Side-chain swaps in a minibinder against an Hpt domain

The starting design was a 79-residue helical minibinder that the prediction could not place reliably on its target, an Hpt domain-containing protein from a Flavobacteriales bacterium.

Target sequence: MNTPSIDLSYLERLYKGDRARVHAWVNIYLEELPILLERMDTCIQQDDAAGLVQVLHDLRPQAHYLGAREMHDILERMGSEARSRGASACTSRALELRAVCQAVERSLRTSFRPA

Starting binder sequence: DRRRRRRRRRIRREIEDLQFHYDFLKQAFRRLVARLSSSSTSEETRRKIRKQIEAIREEMREVEMELRSLRRELLEEEN

Here is the predicted structure of the unmutated complex.
């Protein structure tokens, strides 16, 4: 419901304020995200806990780059659930993660409109 | 002196951040190449993936060049 907070200070430090390079990273994130979320859904459907944990590990850097604390917390919780109760138990958390990622996407598109 | 030690620490952190970033880009590149090899991927999606791969390759080259420059700078500061 609420837009999750993001903090671009890490990316700005990484690129020393070079807006074009920050924008290039954002585009990579926006294109990579649907691929990873599709793999997440497949792992859940197949009850593939090891595969799901790997997808979550691949998503974790994105939360770091964006200072997206809610996204990070969901990823950690899903990892724990997948390891203890299996991937198919993560259906509800996956919907929550998808919603947060979409909210982050909207925030990024507003922040990085073409010049 | 103290200024040089602070500068060296900053350069090391920058190197660590860029190495993390390079590893992320490399993993993203590998996933996109694998998806391009899938027979189930539509031609429209393949065109989109090829553009993404090109962008990632260019960013990886820039990061690699910057890493080389920072590593040279760190070596000079340590002497």
């Amino acid at each position: 419901m609420n837009t999750p907070s993001i903090d671009l200070s890490y990316l700005e430090r990484l690129y020393k304020g070079d807006r074009a390079r920050v924008h290039a990273w954002v585009n990579i994130y926006l294109e990579e995200l649907p691929i990873l979320l599709e793999r997440m859904d497949t792992c859940i459907q197949q009850d593939d806990a090891a595969g799901l944990v790997q997808v979550l590990h691949d998503l974790r850097p994105q939360a770091h780059y964006l200072g997206a604390r809610e996204m990070h917390d969901i990823l950690e919780r899903m990892g724990s659930e997948a390891r203890s109760r299996g991937a198919s138990a993560c259906t509800s958390r996956a919907l929550e993660l998808r919603a947060v990622c979409q909210a982050v996407e909207r925030s990024l598109r507003t922040s990085f409109r073409p010049a | 002196d103290r200024r040089r030690r602070r500068r060296r620490r900053r350069i090391r952190r920058e190197i660590e951040d860029l190495q993390f970033h390079y590893d992320f880009l490399k993993q993203a590149f590998r996933r996109l190449v694998a998806r391009l090899s899938s027979s189930s991927t539509s031609e429209e999606t393949r065109r989109k993936i090829r553009k993404q791969i090109e962008a990632i390759r260019e960013e990886m080259r820039e990061v690699e060049m910057e890493l080389r420059s920072l590593r040279r700078e760190l070596l000079e500061e340590e002497n």

Nothing here was measured: all structures were computed, and each effect comes from comparing the modelled interfaces. Every variant was made from the baseline, meaning the best design up to that point, and was judged against it. Swaps were carried forward only when a variant became the new baseline. Swapped positions always belong to the binder, and target residues are identified as such.

1. The first variant changed R to Q at position 31, in helix 1, and I to V at position 56, in helix 2. Neither original residue had a definable partner. The pair was disfavored by the calculation. This binder also lacked a dependable placement, so contacts cannot explain the difference.

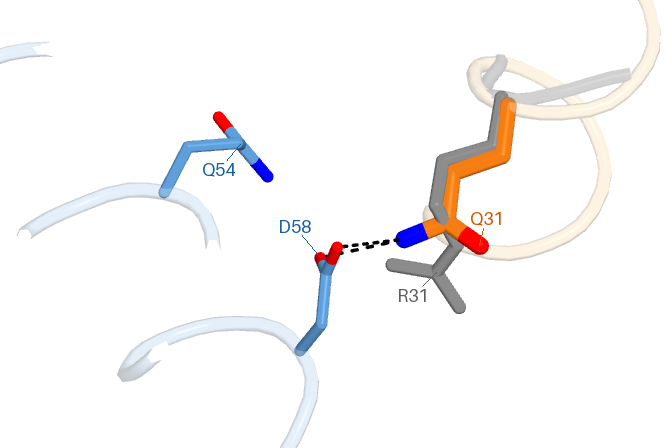
R to Q at position 31, overlaid near target Q54 and D58, with the old side chain gray, the new one orange and target residues blue. Only one of the repeated predictions is pictured each time, with dashes for its possible hydrogen bonds; the text counts only contacts that most of the models share.

2. Three swaps were made in the still unplaced starting design: H to L at position 21 and L to Y at position 25, in helix 1, and Q to K at position 52, in helix 2. The variant came out far ahead in the prediction and became the baseline. The binder now had a defined pose. Its L21 lay against target L14 and Y65, with a backbone hydrogen bond to the latter. Its Y25 hydrogen-bonded to target Y15 and rested on target W25 and I28, while K52 formed a salt bridge with target E31. Matching a nonpolar, aromatic patch and a neighboring charge probably settled the binder, though no single swap can be credited.

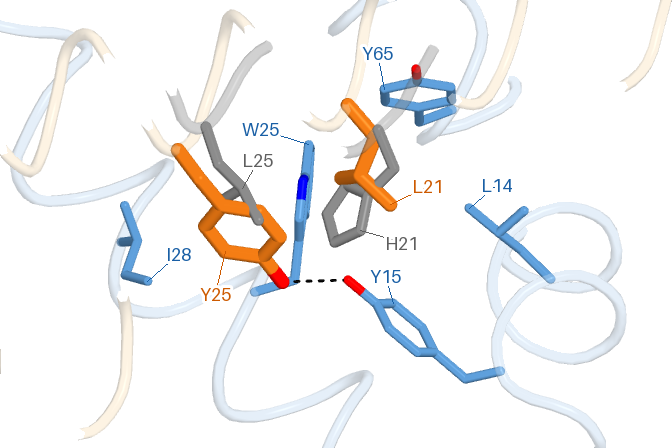
H to L at position 21 and L to Y at position 25, with target L14, Y15, W25, I28 and Y65.

3. Helix 1 received D to I at position 17 and F to H at position 24. D17 had hydrogen-bonded to target Y10 and, through a backbone contact, Y65; F24 had nestled among target W25, I28, Y29 and Q62. The swaps were predicted to be strongly deleterious, and the pose became uncertain. Either removing a hydrogen-bonding side chain or putting a polar ring in a largely nonpolar site could have been responsible.

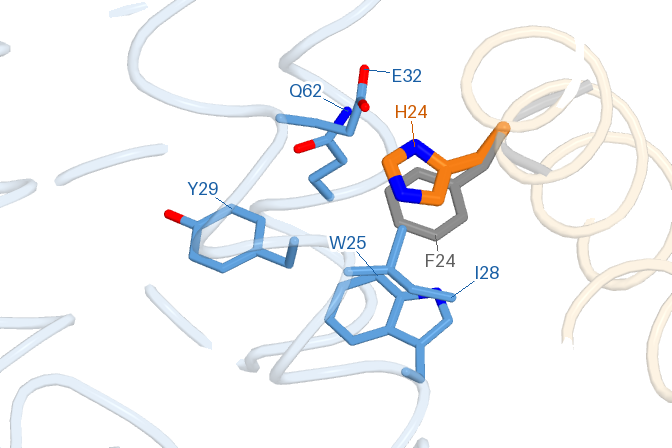
F to H at position 24, overlaid among target W25, I28, Y29, E32 and Q62.

4. This variant combined R to Y at position 13, L to R at position 21 and F to Y at position 24. R13 had only grazed target H64, whereas L21 and F24 had covered the nonpolar patch. The calculation heavily disfavored the combination and gave no reliable placement. A buried charge at 21 or an unaccommodated hydroxyl at 24 is a plausible cause.

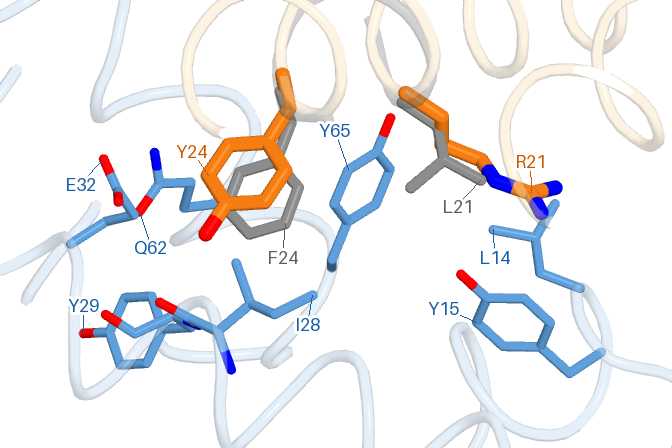
L to R at position 21 and F to Y at position 24, overlaid near target L14, Y15, I28, Y29 and Y65.

5. In helix 2, I to A at position 56 accompanied E to Q at position 62. I56 had leaned on target I28, and E62 had scarcely reached target R21. The variant fell far behind in the prediction. Although Q62 packed against target R21 and hydrogen-bonded to it, A56 had no consistent partner, suggesting that the lost nonpolar contact mattered more.

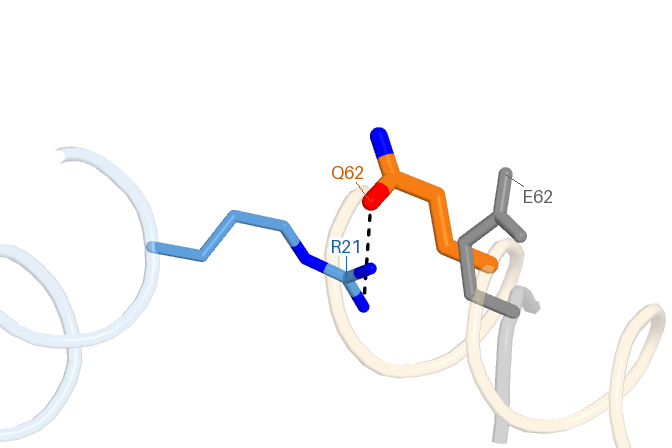
E to Q at position 62, beside target R21.

6. A single swap, I to K at position 56, replaced the side chain resting on target I28. It was expected to hurt severely, and the binder no longer docked in a trustworthy way. This isolated position 56 as sensitive, probably because a flexible, charged lysine substitutes poorly for a compact hydrocarbon against another isoleucine.

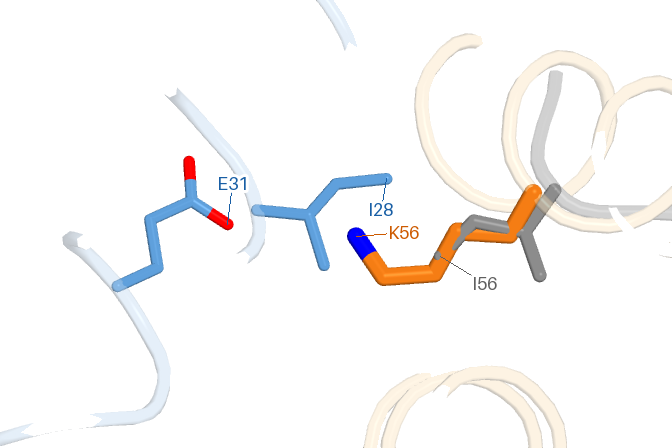
I to K at position 56, with target I28 and E31.

7. The swap of F to D at position 20 removed a helix 1 ring that had touched target P61. It was predicted to be neutral and was not kept. D20 still met target P61, and binder E66 gained a salt bridge with target K16. Tolerance of so different a side chain suggests that the ring was dispensable in this baseline.

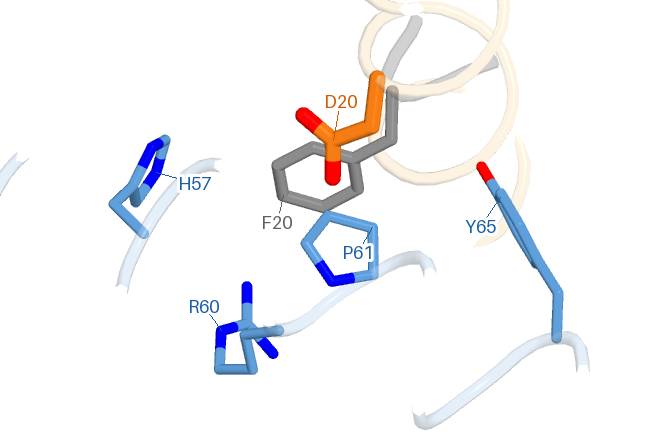
F to D at position 20, with target H57, R60, P61 and Y65.

8. Next, R to M at position 31 was paired with I to F at position 56. R31 had lain along target E32 and I35, forming a salt bridge with the former while close to the like charge of target R39; I56 had contacted target I28. The pair was strongly disfavored by the calculation, which found no convincing pose. Methionine cannot make the salt bridge, and phenylalanine may have been too bulky, but the two effects were not separated.

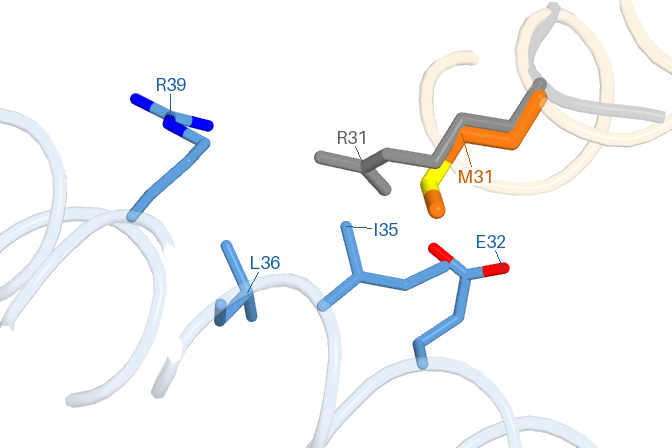
R to M at position 31, overlaid near target E32, I35, L36 and R39.

9. The swaps were R to N at position 13, L to V at position 21 and I to N at position 56. The old residues had, respectively, brushed target H64, covered target L14 and Y65, and met target I28. This variant came out behind in the prediction. N13 had no lasting contact, and V21 and N56 only skimmed the target. Thinner nonpolar packing likely outweighed new contacts made by binder D17 and L18.

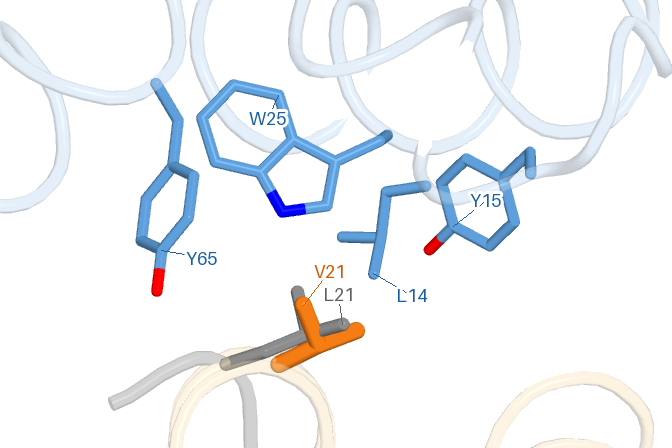
L to V at position 21, with target L14, Y15, W25 and Y65.

10. Two rings were exchanged, F to Y at position 20 and F to K at position 24. F20 had touched target P61, and F24 had sat among target W25, I28, Y29 and Q62. The predicted effect was highly deleterious, leaving the placement unresolved. Since position 20 had tolerated aspartate, the likelier cause was the charge introduced at 24.

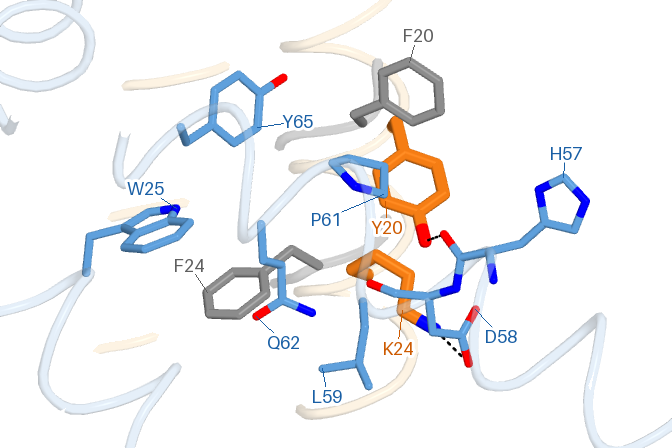
F to Y at position 20 and F to K at position 24, with target W25, D58, P61, Q62 and Y65.

11. This variant carried L to F at position 18, in helix 1, and E to L at position 62. The old residues had made only glancing contact with target L14 and R21, respectively. The calculation favored the pair, and both swaps entered the baseline. F18 now packed against target L14, and L62 against target R21, whose long side chain offers nonpolar surface as well as charge. Binder D17 gained contacts with target L14 and Y65, although L21 lost its backbone hydrogen bond. Filling out one or both loose contacts probably explains the gain.

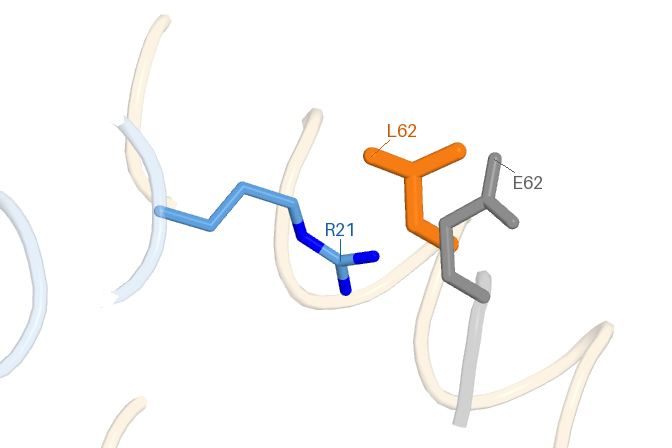
E to L at position 62, beside target R21.

12. Here L to V at position 21 came with E to W at position 59, in helix 2. In the new baseline, L21 had touched target W25 and Y65, and E59 had formed a salt bridge with target R21. Together the swaps were expected to hurt greatly. The binder shifted, placing W59 against target Y15, W25 and Y65 and V21 against target P61 and Y65, while D17 left target Y10 and L14. The large indole may have competed with helix 1 for the aromatic patch.

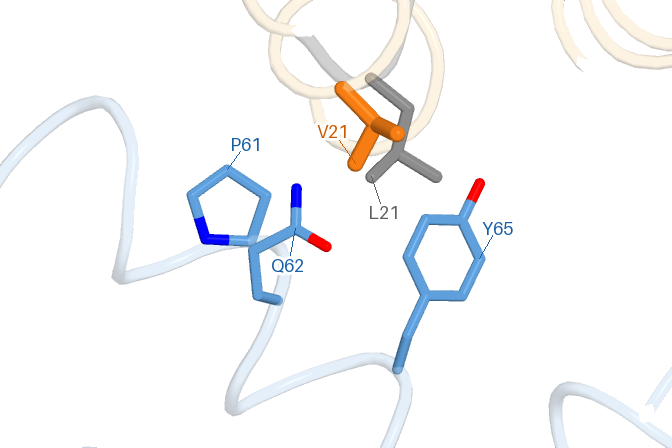
L to V at position 21, overlaid near target P61, Q62 and Y65.

13. A lone swap, R to G at position 31, removed the side chain that had paired with target E32 and lain against target I35. The prediction put this variant far behind. G31 made no persistent contact, and several other helix 1 contacts rearranged. The lost salt bridge and packing are likely causes, although glycine's tendency to destabilize helices may have contributed.

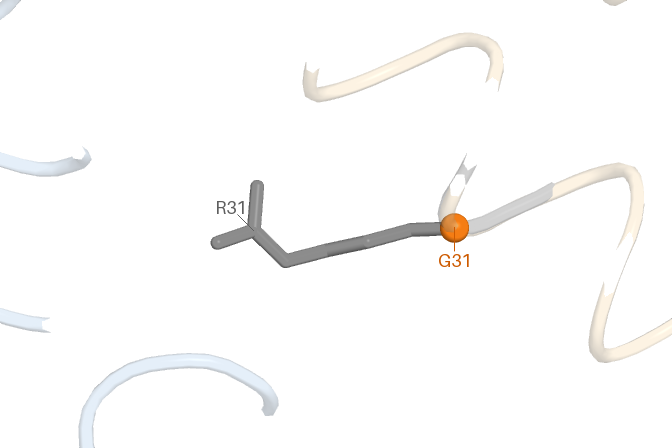
R to G at position 31, in an overlay with no target residue near enough to draw.

14. The variant joined F to D at position 20, Y to L at position 25 and E to Q at position 59. F20 by now spanned target D58, P61, Q62 and Y65; Y25 had engaged target Y15 and W25; and E59 had paired with target R21. The set was sharply disfavored by the calculation. D20 retained only target Y65, L25 met target W25 and I28, and Q59 hydrogen-bonded to target Y15. Given the earlier neutrality of D20, losing the tyrosine or the salt bridge seems the more probable explanation.

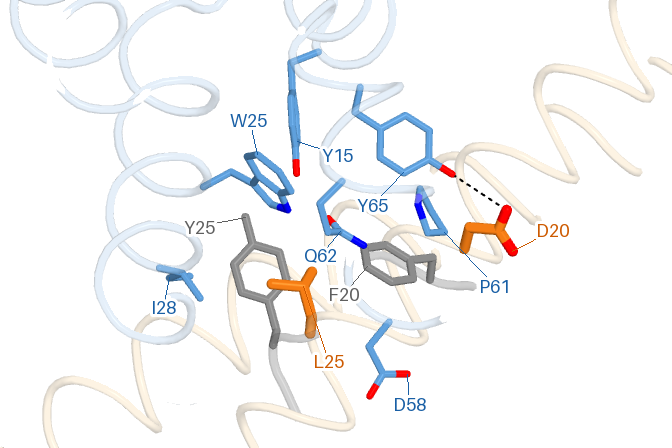
F to D at position 20 and Y to L at position 25, with target Y15, W25, I28, P61 and Y65.

15. The swaps were Y to W at position 25, E to T at position 59 and V to N at position 63. Y25 had hydrogen-bonded to target Y15, while E59 had paired with target R21 and V63 had just reached it. The combination was predicted to be very deleterious. The new tryptophan covered target A24, W25 and I28 without that hydrogen bond, T59 had no steady partner, and N63 merely grazed target Y15. A larger ring apparently could not make up for the missing polar interactions.

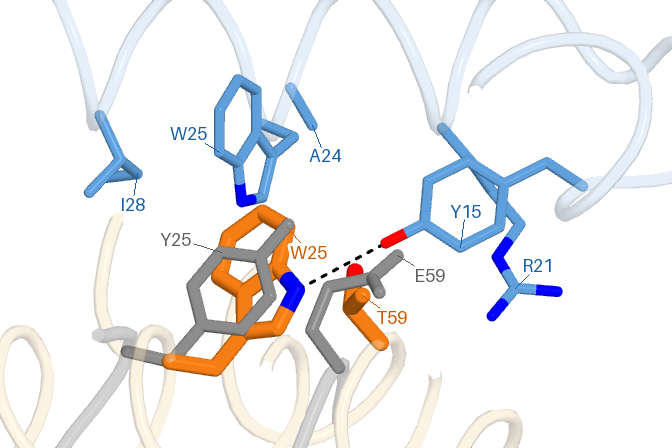
Y to W at position 25 and E to T at position 59, with target Y15, R21, A24, W25 and I28.

16. The swap of A to V at position 28 enlarged a helix 1 residue that had sat against target E32. It was expected to hurt. V28 reached target I28 as well, but binder D17 lost a hydrogen bond and packing with target Y65. A branched side chain in this close approach may have nudged the helix, and valine is also a poorer helix former than alanine.

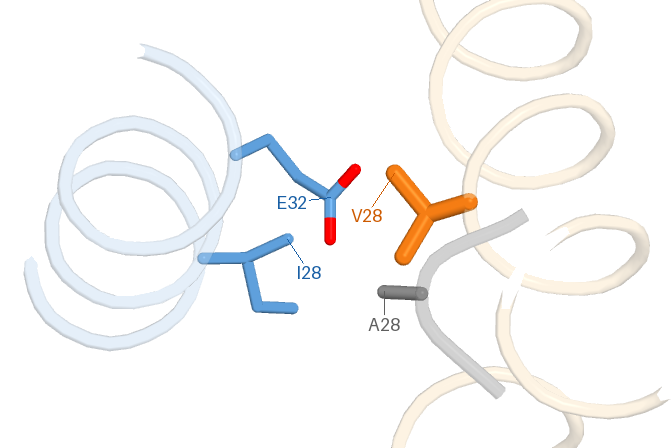
A to V at position 28, with target I28 and E32.

17. In helix 2, E to D at position 66 shortened a side chain that had formed a salt bridge with target K16. The swap was predicted to be beneficial and joined the baseline. D66 paired with target R21 instead. Binder F18 and L21 gained contact with target Y15, and E14 with target L14, while L21 left target W25. The change of partner may have let the binder sit more snugly around target L14 and Y15.

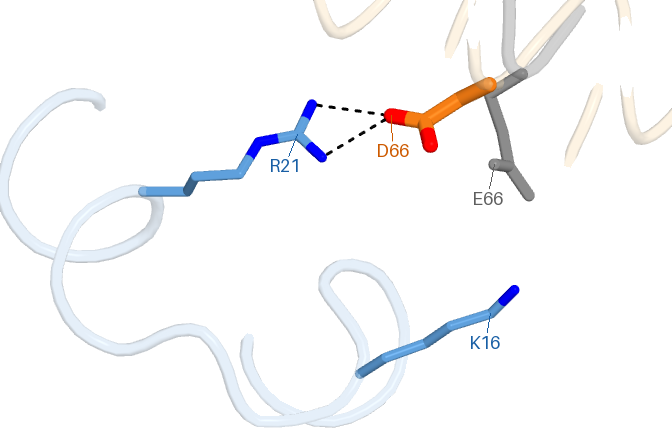
E to D at position 66, with target K16 and R21.

18. Helix 2 received I to V at position 56, V to E at position 63 and D to T at position 66. I56 had rested on target I28, V63 had brushed target R21, and D66 had paired with that arginine. The variant came out about level in the prediction and was not adopted. V56 kept its contact and T66 had none of note, but E63 formed a salt bridge with target R21 and replaced binder Y25 as hydrogen-bond partner to target Y15. The acidic group could apparently be supplied from a neighboring helical turn.

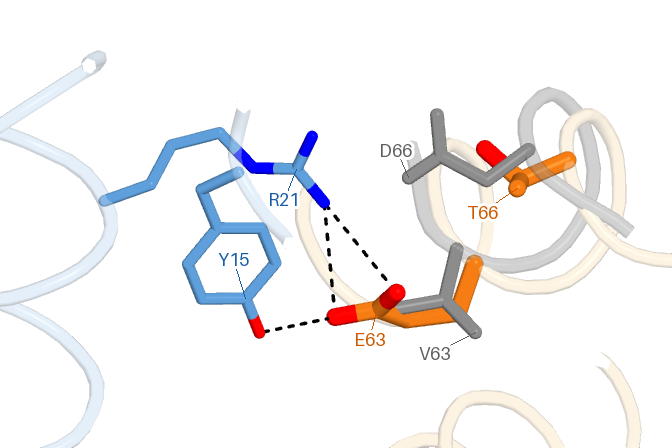
V to E at position 63 and D to T at position 66, with target Y15 and R21.

19. This variant combined F to H at position 20, R to H at position 31 and L to E at position 62. F20 had spanned target D58, P61, Q62 and Y65, R31 had engaged target E32 and I35, and L62 had leaned on target R21. The calculation showed no clear preference, so the baseline stood. H20 kept only target P61, but H31 preserved the packing and hydrogen-bonded to target E32, and E62 formed a salt bridge with target R21. These substitute interactions may have balanced the losses.

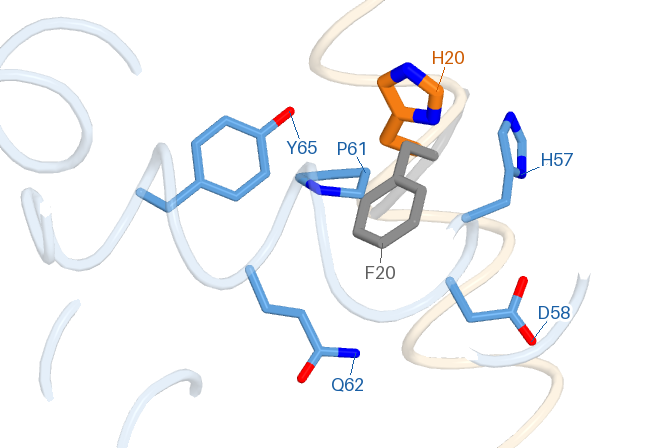
F to H at position 20, with target H57, D58, P61, Q62 and Y65.

The best design overall was variant 17, which had a confidently modelled interface and came out far ahead of the start in the prediction. Its new residues were F18, L21, Y25, K52, L62 and D66.

Final binder sequence: DRRRRRRRRRIRREIEDFQFLYDFYKQAFRRLVARLSSSSTSEETRRKIRKKIEAIREEMRLVEMDLRSLRRELLEEEN

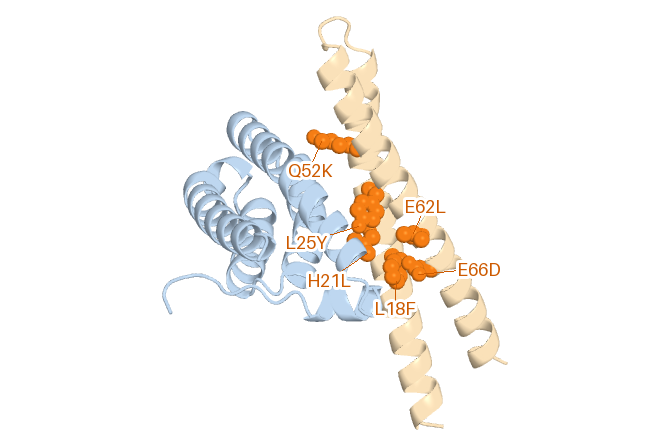
The final complex, with the target pale blue, the binder pale orange and side chains that differ from the start as orange spheres.

Against this target, the predictions favor a nonpolar and aromatic face on helix 1. Binder F18 and L21 cover the patch formed by target L14, Y15 and Y65, while F24 and Y25 meet target W25 and I28, with Y25 also hydrogen-bonding to target Y15. Helix 2 supports this core with a compact, branched hydrocarbon at position 56, where isoleucine served and valine was tolerated in one combination. Position 28 is favored as the small alanine over valine.

Around the core, the predictions favor complementary polar groups: D17 for target Y10 and Y65, K52 for target E31, and a residue at position 31 that can both pack against and bond to target E32. Target R21 is best met by acidic side chains, at position 59 and at 66 or 63, with leucine or glutamate alongside at 62. Position 20 appears comparatively permissive.

The calculation disfavored lysine at 56, glycine at 31 and valine at 28, each on its own. Evidence from combined swaps, which is less certain, also argues against more polar residues at 24, a shorter or charged one at 21, a tiny, polar or bulky one at 56, and giving up D17, Y25 or E59.